Mutating an antibody Fv against a cupin barrel protein

Target, a Cupin 2 conserved barrel domain-containing protein from Alphaproteobacteria: MTAPRDLPYTITGRDLVSQIQDLRVQILTLSDGECIPWHFHSTVYDIFVCLQGITRIKTRGPDAQYFLAAGEHCTVAPNTAHEVSCQDTQGCKFVLVQGIGAHDFNLAGNAIAADNL

Starting antibody Fv: VH: EVQLVESGGGLVQPGGSLRLSCVASGLTFSDGRTSWVRQAPGKGLEWVSAISGSGDSTYYSDSVKGRFTISRDSSMNTLYLQMDSLRVEDTAVYFCARKRPYGELDRRKHSDALYYWGQGTLVTVSS VL: QSVVTQPPSVSAAPGQKVTISCSGGSFNIGDYDVSWYQQLPGTAPKLLIYDDDERPSGIPDRFSGSKSGTSATLDITGLQTGDEADYYCGTKDSRRNGHVFGGGTKLTVL

Computed backbone of the complex, before any changes:
């Protein structure tokens, strides 16, 4: 298990489903108005699978926006800044799968800015 | 047309209590997160509190946590701010403000930014 | 640092351009979408820009927003006397799931 970090945000739930050498699976729960701030990962892909409600994922470089209903999914490549929010008054819940690589969390404000400005 | 109308402001002594109301028309508070924002005379905007669209989650700034309580009454489409243990520094115009509902035309234009604002109600805390 | 800083005032003549800055850090400007608000004298704030650079319906394109790193900018071109107001940037306060506003900038149109 990766040691807990003092994360710069608060969400309703974060449940570790499994952690093995090359795989981390979590279930995240966001209430209405909760948000995972703009960030990127240096080596891992983020695979999002929505379980409940609507999950919005915004990316920069490339710029895109995904609205995931239950059963829908998207993948964010390494070094792609993204922001995750709930777009449902009843909250949202999704699976986050991360594979091979460092399971880091790099805030976009602490790194070289997204280059699409 | 969306309207938010605050009421309940007035003069109160330090240590006193006051309850603000915000009545909505043209939208339902259950359709999205709603906030109280205040502005002291001659000063800037300060976020005070918020309640989620479901009503299950409430949030407070450090300056009011433990003294103020946000709530709502769905049957009257009314948002409340119960203010206890009032201090002189709580003197301000209090605004009800909220985001656009998720159910509007285009989800891609939705944001947590405060799209709708009431006119505000003045709270004065003084001896 | 969660403090969000704006210059206290800016001024320019009608028809000119002004730039209003909004500086912050991690946990605010750098990590969350930025919004901008106009407050005309004696009125409630009005949303001008959301999601860093998007305009709500009815806001003319002479208002534009941008963000780089931990700094955001509101540009107003073709200044009009009716633009004289206070301008606030805003973003999320991550730890409290609230909002944080800049201190405000008074725009004077000479």
């Amino acid at each position: 298990m990766t040691a807990p970090r003092d994360l710069p945000y608060t969400i309703t739930g974060r449940d570790l489903v499994s952690q093995i050498q090359d795989l981390r699976v979590q279930i995240l729960t966001l209430s209405d108005g909760e948000c995972i701030p703009w960030h990127f990962h240096s080596t891992v892909y983020d695979i999002f699978v929505c379980l409940q409600g609507i999950t919005r994922i915004k990316t920069r470089g490339p710029d895109a926006q995904y609205f995931l209903a239950a059963g829908e999914h998207c993948t964010v490549a390494p070094n792609t800044a993204h922001e995750v929010s709930c777009q449902d008054t009843q909250g949202c819940k999704f699976v986050l799968v991360q594979g091979i690589g460092a399971h880091d969390f790099n805030l976009a404000g602490n790194a070289i800015a997204a280059d699409n400005l | 047309e969306v309207q938010l109308v605050e009421s309940g402001g007035g003069l109160v002594q330090p240590g006193g209590s006051l309850r603000l109301s915000c009545v909505a028309s043209g939208l339902t508070f259950s359709d999205g997160r709603t906030s109280w924002v205040r502005q002291a005379p001659g000063k800037g905007l300060e976020w005070v509190s918020a309640i989620s669209g479901s009503g299950d989650s409430t949030y407070y700034s450090d300056s009011v946590k433990g003294r103020f309580t946000i709530s709502r009454d769905s049957s009257m489409n009314t948002l409340y701010l119960q203010m206890d243990s009032l201090r002189v520094e709580d003197t301000a115009v209090y605004f009800c403000a909220r985001k656009r509902p998720y159910g509007e035309l285009d989800r891609r234009k939705h944001s947590d930014a405060l799209y709708y604002w009431g006119q505000g109600t003045l709270v004065t805390v003084s001896s | 640092q969660s403090v969000v800083t704006q210059p206290p005032s800016v001024s320019a003549a009608p028809g000119q351009k002004v730039t209003i800055s909004c500086s912050g850090g991690s946990f605010n400007i750098g990590d969350y979408d930025v919004s901008w608000y106009q407050q005309l004298p004696g009125t409630a704030p009005k949303l001008l820009i959301y999601d860093d650079d998007e305009r709500p319906s009815g806001i003319p394109d002479r208002f534009s927003g941008s963000k780089s790193g931990t700094s955001a900018t509101l540009d107003i071109t073709g200044l009009q006397t009716g633009d004289e107001a206070d301008y606030y940037c805003g973003t999320k306060d991550s730890r409290r799931n609230g909002h944080v506003f800049g201190g405000g900038t008074k725009l004077t149109v000479l």

The site consisted mostly of target loops, centred on Ser31 to Cys35 and flanked by Thr10 and the stretch from Cys86 to Thr89. Binder residues are labelled VH or VL, and numbering runs sequentially along each chain. Every structure and binding outcome here was computed, and none was measured. Each trial mutated the template, the best design up to that point.

Trial 1. Glycine was put in place of both VH Arg33 (CDR-H1) and VH Tyr102 (CDR-H3). The arginine had rested against target Gly33. The tyrosine had lain against target Asp32, Gln87, Asp88 and Thr89, hydrogen bonding to Asp32 and the Cys86 backbone. Predicted binding was greatly reduced, and no reliable pose emerged. Losing the well-connected ring was a likely cause, although the two mutations were not separated.

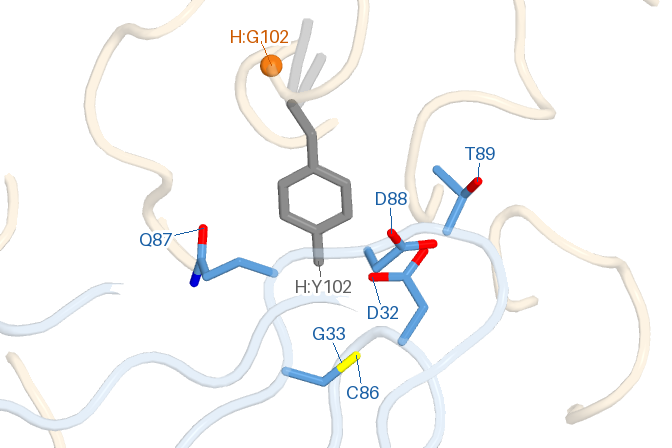
Glycine (orange) in place of VH Tyr102 (gray), overlaid on the earlier pose, with target Asp32, Gly33 and Cys86 to Thr89 (blue). In every panel, a dashed line is a polar contact in that particular model; the description keeps to bonds found in a majority of the models.

Trial 2. Asparagine in place of VH Tyr102 was paired with glutamate in place of VL Asp52, a CDR-L2 residue with no consistent target contact. The pair was predicted to be very harmful, and the complex could not be modelled with confidence. Asparagine can hydrogen bond, but it probably lacked the reach and flat surface to bridge two target loops. A contribution from the glutamate could not be excluded.

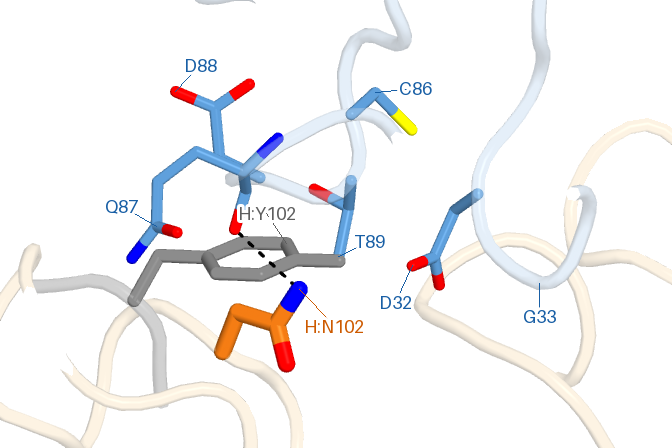
Asparagine in place of VH Tyr102, with target Asp32, Gly33 and Cys86 to Thr89.

Trial 3. Arginine in place of VH Tyr102 changed the same bridging residue on its own. This variant was predicted to bind worse, with no dependable pose. A positive charge might seem to suit target Asp32 and Asp88, but a flexible, charged side chain apparently could not stand in for a rigid ring and its hydroxyl.

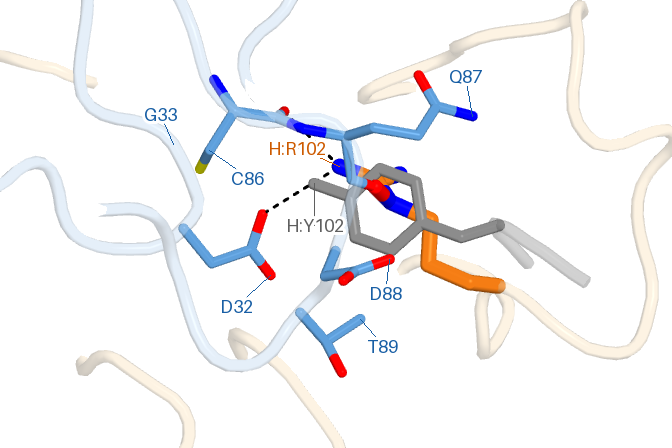
Arginine in place of VH Tyr102, with target Asp32, Gly33 and Cys86 to Thr89.

Trial 4. Lysine went in place of VL Asn97 (CDR-L3), which had hydrogen bonded to the backbone of target Thr10 and leaned on Glu34. The mutation was predicted to be strongly deleterious, leaving the binder's placement uncertain. Despite the nearby acid, lysine was probably too long to reproduce the short amide's bond.

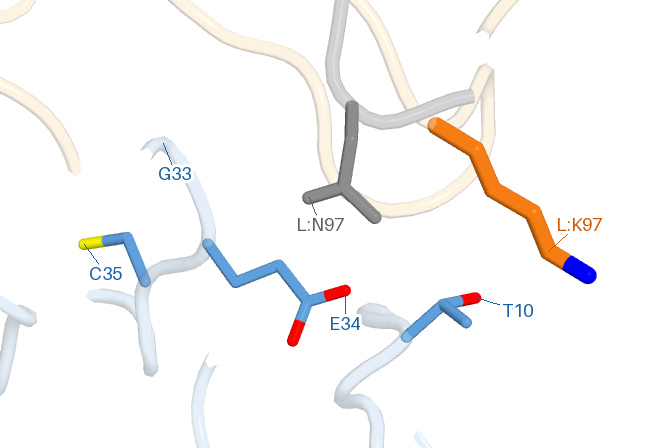
Lysine in place of VL Asn97, overlaid on the earlier pose, with target Thr10 and Gly33 to Cys35.

Trial 5. Phenylalanine was tried in place of VL Lys92 (CDR-L3), which had donated a hydrogen bond to the backbone of target Gly33 and touched Cys35. Predicted binding was sharply reduced, and no convincing pose was found. Phenylalanine has no side-chain donor, and its ring may also have crowded the target loop.

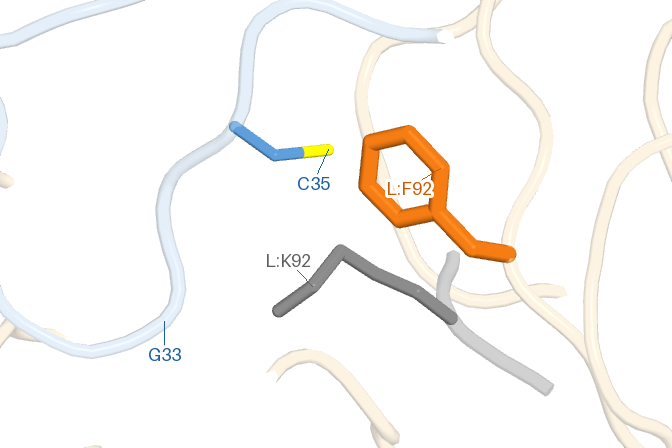
Phenylalanine in place of VL Lys92, with target Gly33 and Cys35.

Trial 6. Serine went in place of VL Gly30 (CDR-L1), which had made no lasting target contact. The variant was predicted to bind better and became the template. The pose shifted, and the serine's backbone hydrogen bonded to target Arg60. The VH Asp31 backbone bonded to target Thr89, and VH Lys99 met target Asp32. Against this, VH Asp112 approached that same negative residue, and VH Tyr102 lost its bond to target Cys86. Since the serine bonded through its backbone, it may have helped by restricting a flexible loop.

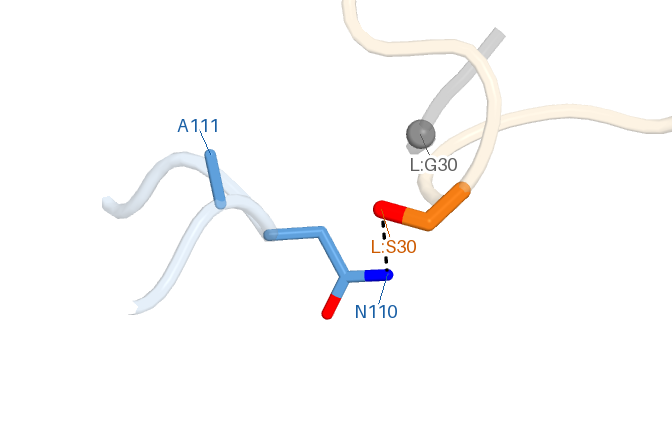
Serine in place of VL Gly30, with the old binder overlaid on the new pose, beside target Asn110 and Ala111.

Trial 7. Proline was put in place of VH Arg107 (CDR-H3), which had lain against target Ile54. The mutation was predicted to be roughly neutral and was not kept. Proline only grazed target Phe67. VL Thr70 gained contact with target Asn110, while VH Asp31 lost its bond to target Thr89. The arginine's packing therefore seemed dispensable.

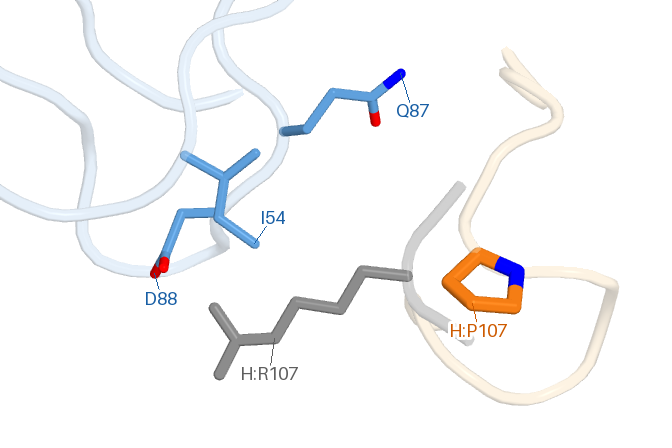
Proline in place of VH Arg107, with target Ile54, Gln87 and Asp88.

Trial 8. Leucine was tried in place of VL Asn97, which in this template still bonded to target Thr10 and touched Glu34. The variant was predicted to bind far worse and had no trustworthy pose. Leucine is close to asparagine in size but nonpolar, which suggested that the amide's hydrogen bond mattered.

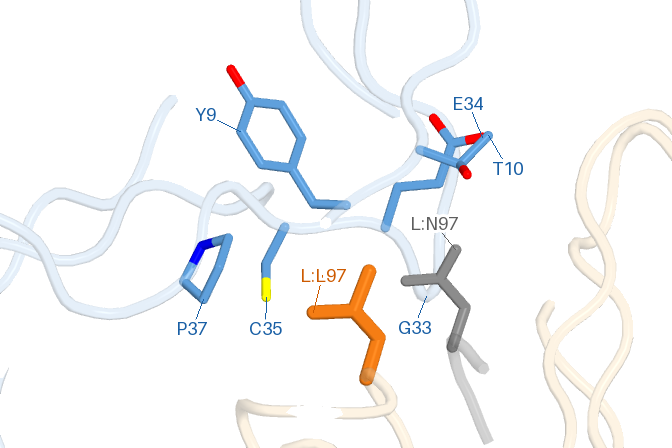
Leucine in place of VL Asn97, with target Tyr9, Thr10, Gly33 to Cys35 and Pro37.

Trial 9. CDR-H2 received proline in place of VH Gly53 and phenylalanine in place of VH Tyr59. The glycine had brushed target Thr89, and the tyrosine had both touched and hydrogen bonded to target Glu34. Together the mutations were predicted to be very harmful, and the pose was unresolved. The missing hydroxyl, a loop distorted by proline, or both could have been responsible.

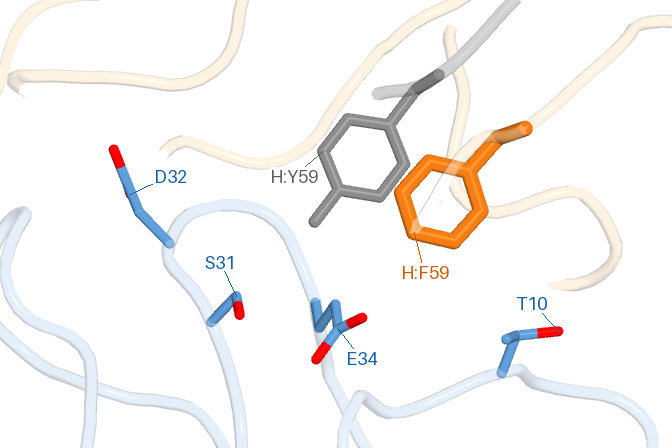
Phenylalanine in place of VH Tyr59, with target Thr10, Ser31, Asp32 and Glu34.

Trial 10. Histidine went in place of VH Ser54 (CDR-H2), which had only just reached target Gln90. Predicted binding was essentially unchanged, so the template stayed. Histidine made fuller contact with that glutamine. VL Asn28 traded contact with target Ala111 for a hydrogen bond to target Asn110, and VH Asp31 lost its bond to target Thr89. The gains and losses may have cancelled.

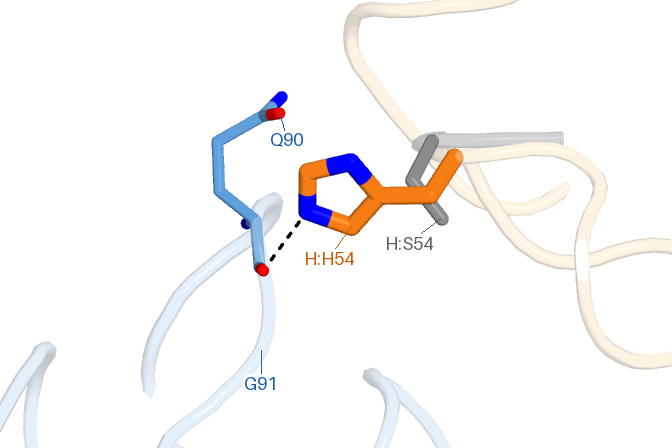
Histidine in place of VH Ser54, with target Gln90 and Gly91.

Trial 11. Lysine in place of VL Asn97, the partner of target Thr10 and Glu34, was tried again, now alongside VL Ser30. It was again predicted to be strongly deleterious, with no reliable pose. The preference for a short polar side chain appeared to have survived the shift in pose.

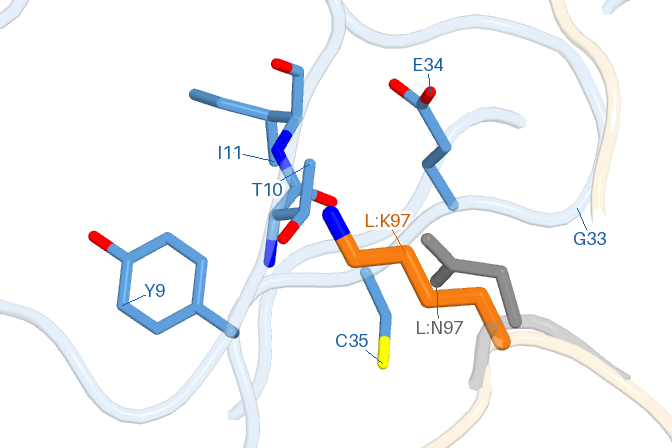
Lysine in place of VL Asn97, overlaid on the earlier pose, with target Tyr9 to Ile11 and Gly33 to Cys35.

Trial 12. Methionine in place of VH Arg33 came with serine in place of VL Arg96 (CDR-L3). The first arginine had rested on target Gly33, while the second had no regular target partner. Predicted binding was greatly improved, and both mutations entered the template. In a shifted pose, methionine lay against target Asp32 and Gly33 and bonded to Asp32 through its backbone, while the serine still lacked a partner. New backbone hydrogen bonds joined VH Gly53, Ser54 and Arg108 to target Asp32, Thr89 and Gln65, respectively. Bonds from VH Ser30, Asp31 and Ser57 to target Gln90, Thr89 and Thr12 were lost. The uncharged methionine may have let VH settle closer, but neither mutation was tested alone.

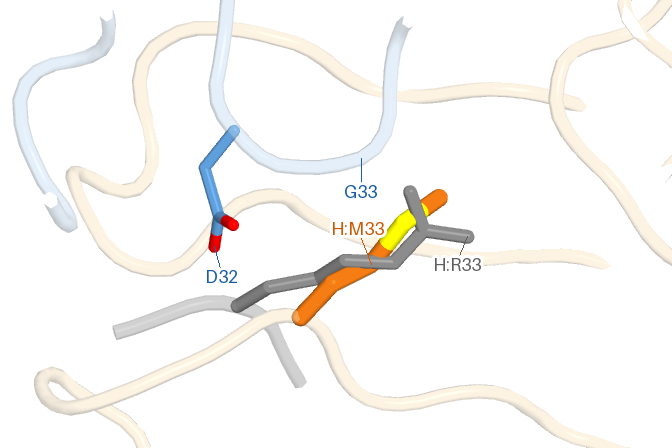
Methionine in place of VH Arg33, with target Asp32 and Gly33.

Trial 13. Tyrosine was put in place of VL Ser30, whose backbone had bonded to target Arg60. The variant was predicted to bind far worse. The ring lay against that arginine and the pose moved. VL Asp31 gained a salt bridge to target Arg60 and contact with Trp38, and VH His110 bonded to target Arg56. However, VH Gly53, Arg107 and Arg108 lost their respective contacts with target Asp32, Phe67 and Gln65. The bulky ring probably gained local contacts at the expense of the VH fit.

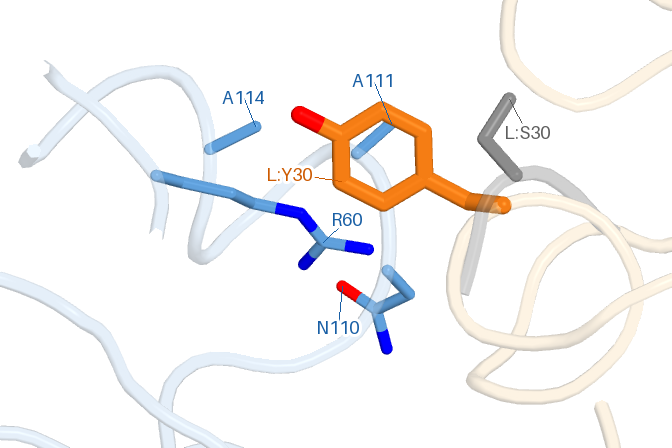
Tyrosine in place of VL Ser30, with the old binder overlaid on the new pose, beside target Arg60, Asn110, Ala111 and Ala114.

Trial 14. Proline went in place of VL Tyr32 (CDR-L1), which had leaned on target Pro37. The mutation was predicted to be beneficial and was kept. Proline made no persistent target contact, but VL Ile29 now touched target Leu107 and formed a backbone-to-backbone bond with Gly109. The VH Arg108 backbone also bonded to target Arg56. VL Ser30 lost its bond to target Arg60, and VL Asp31 lost contacts with target Trp38 and Leu107. Proline probably acted indirectly, by reshaping the loop.

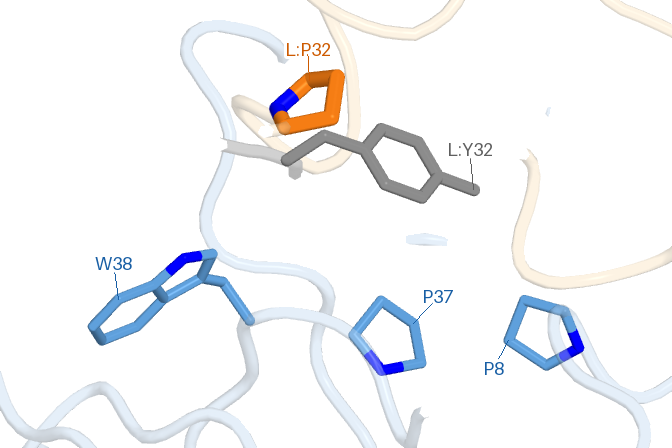
Proline in place of VL Tyr32, with target Pro8, Pro37 and Trp38.

The best design came from trial 14, carried VH Met33 with VL Ser30, Pro32 and Ser96, and was predicted to bind far better than the start: VH: EVQLVESGGGLVQPGGSLRLSCVASGLTFSDGMTSWVRQAPGKGLEWVSAISGSGDSTYYSDSVKGRFTISRDSSMNTLYLQMDSLRVEDTAVYFCARKRPYGELDRRKHSDALYYWGQGTLVTVSS VL: QSVVTQPPSVSAAPGQKVTISCSGGSFNISDPDVSWYQQLPGTAPKLLIYDDDERPSGIPDRFSGSKSGTSATLDITGLQTGDEADYYCGTKDSRSNGHVFGGGTKLTVL

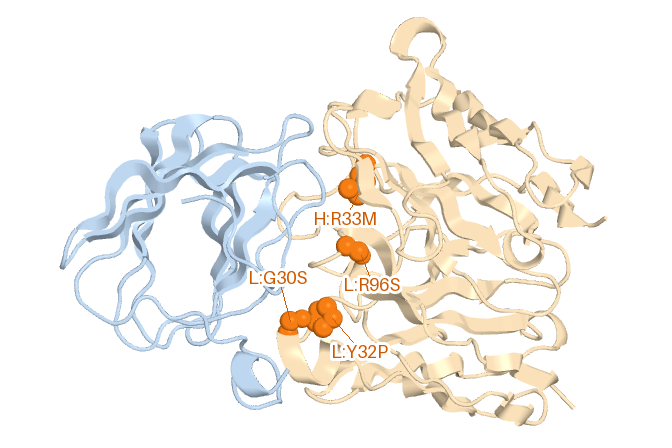
The final complex, with the target pale blue, the binder pale orange and side chains that differ from the start as orange spheres.

Overall, the predictions favored a close polar fit around target Ser31 to Cys35. They favored tyrosine at VH 102 to bridge two loops, and lysine at VL 92 and asparagine at VL 97 to hydrogen bond to the target backbone. In the final model, VH Tyr59 also bonded to target Glu34. Salt bridges joined VH Lys99 to target Asp32, and VL Asp31, Asp33 and Arg95 to target Arg60, Lys58 and Asp6, respectively.

Around that core, the predictions favored uncharged methionine at VH 33 together with serine at VL 96, and a CDR-L1 shaped by a small serine at VL 30 and proline at VL 32. VH 54 and VH 107 tolerated the mutations tried. The changes to avoid were removing the ring at VH 102, putting a long or nonpolar residue at VL 97, placing an aromatic at VL 92 or VL 30, and combining proline at VH 53 with phenylalanine at VH 59.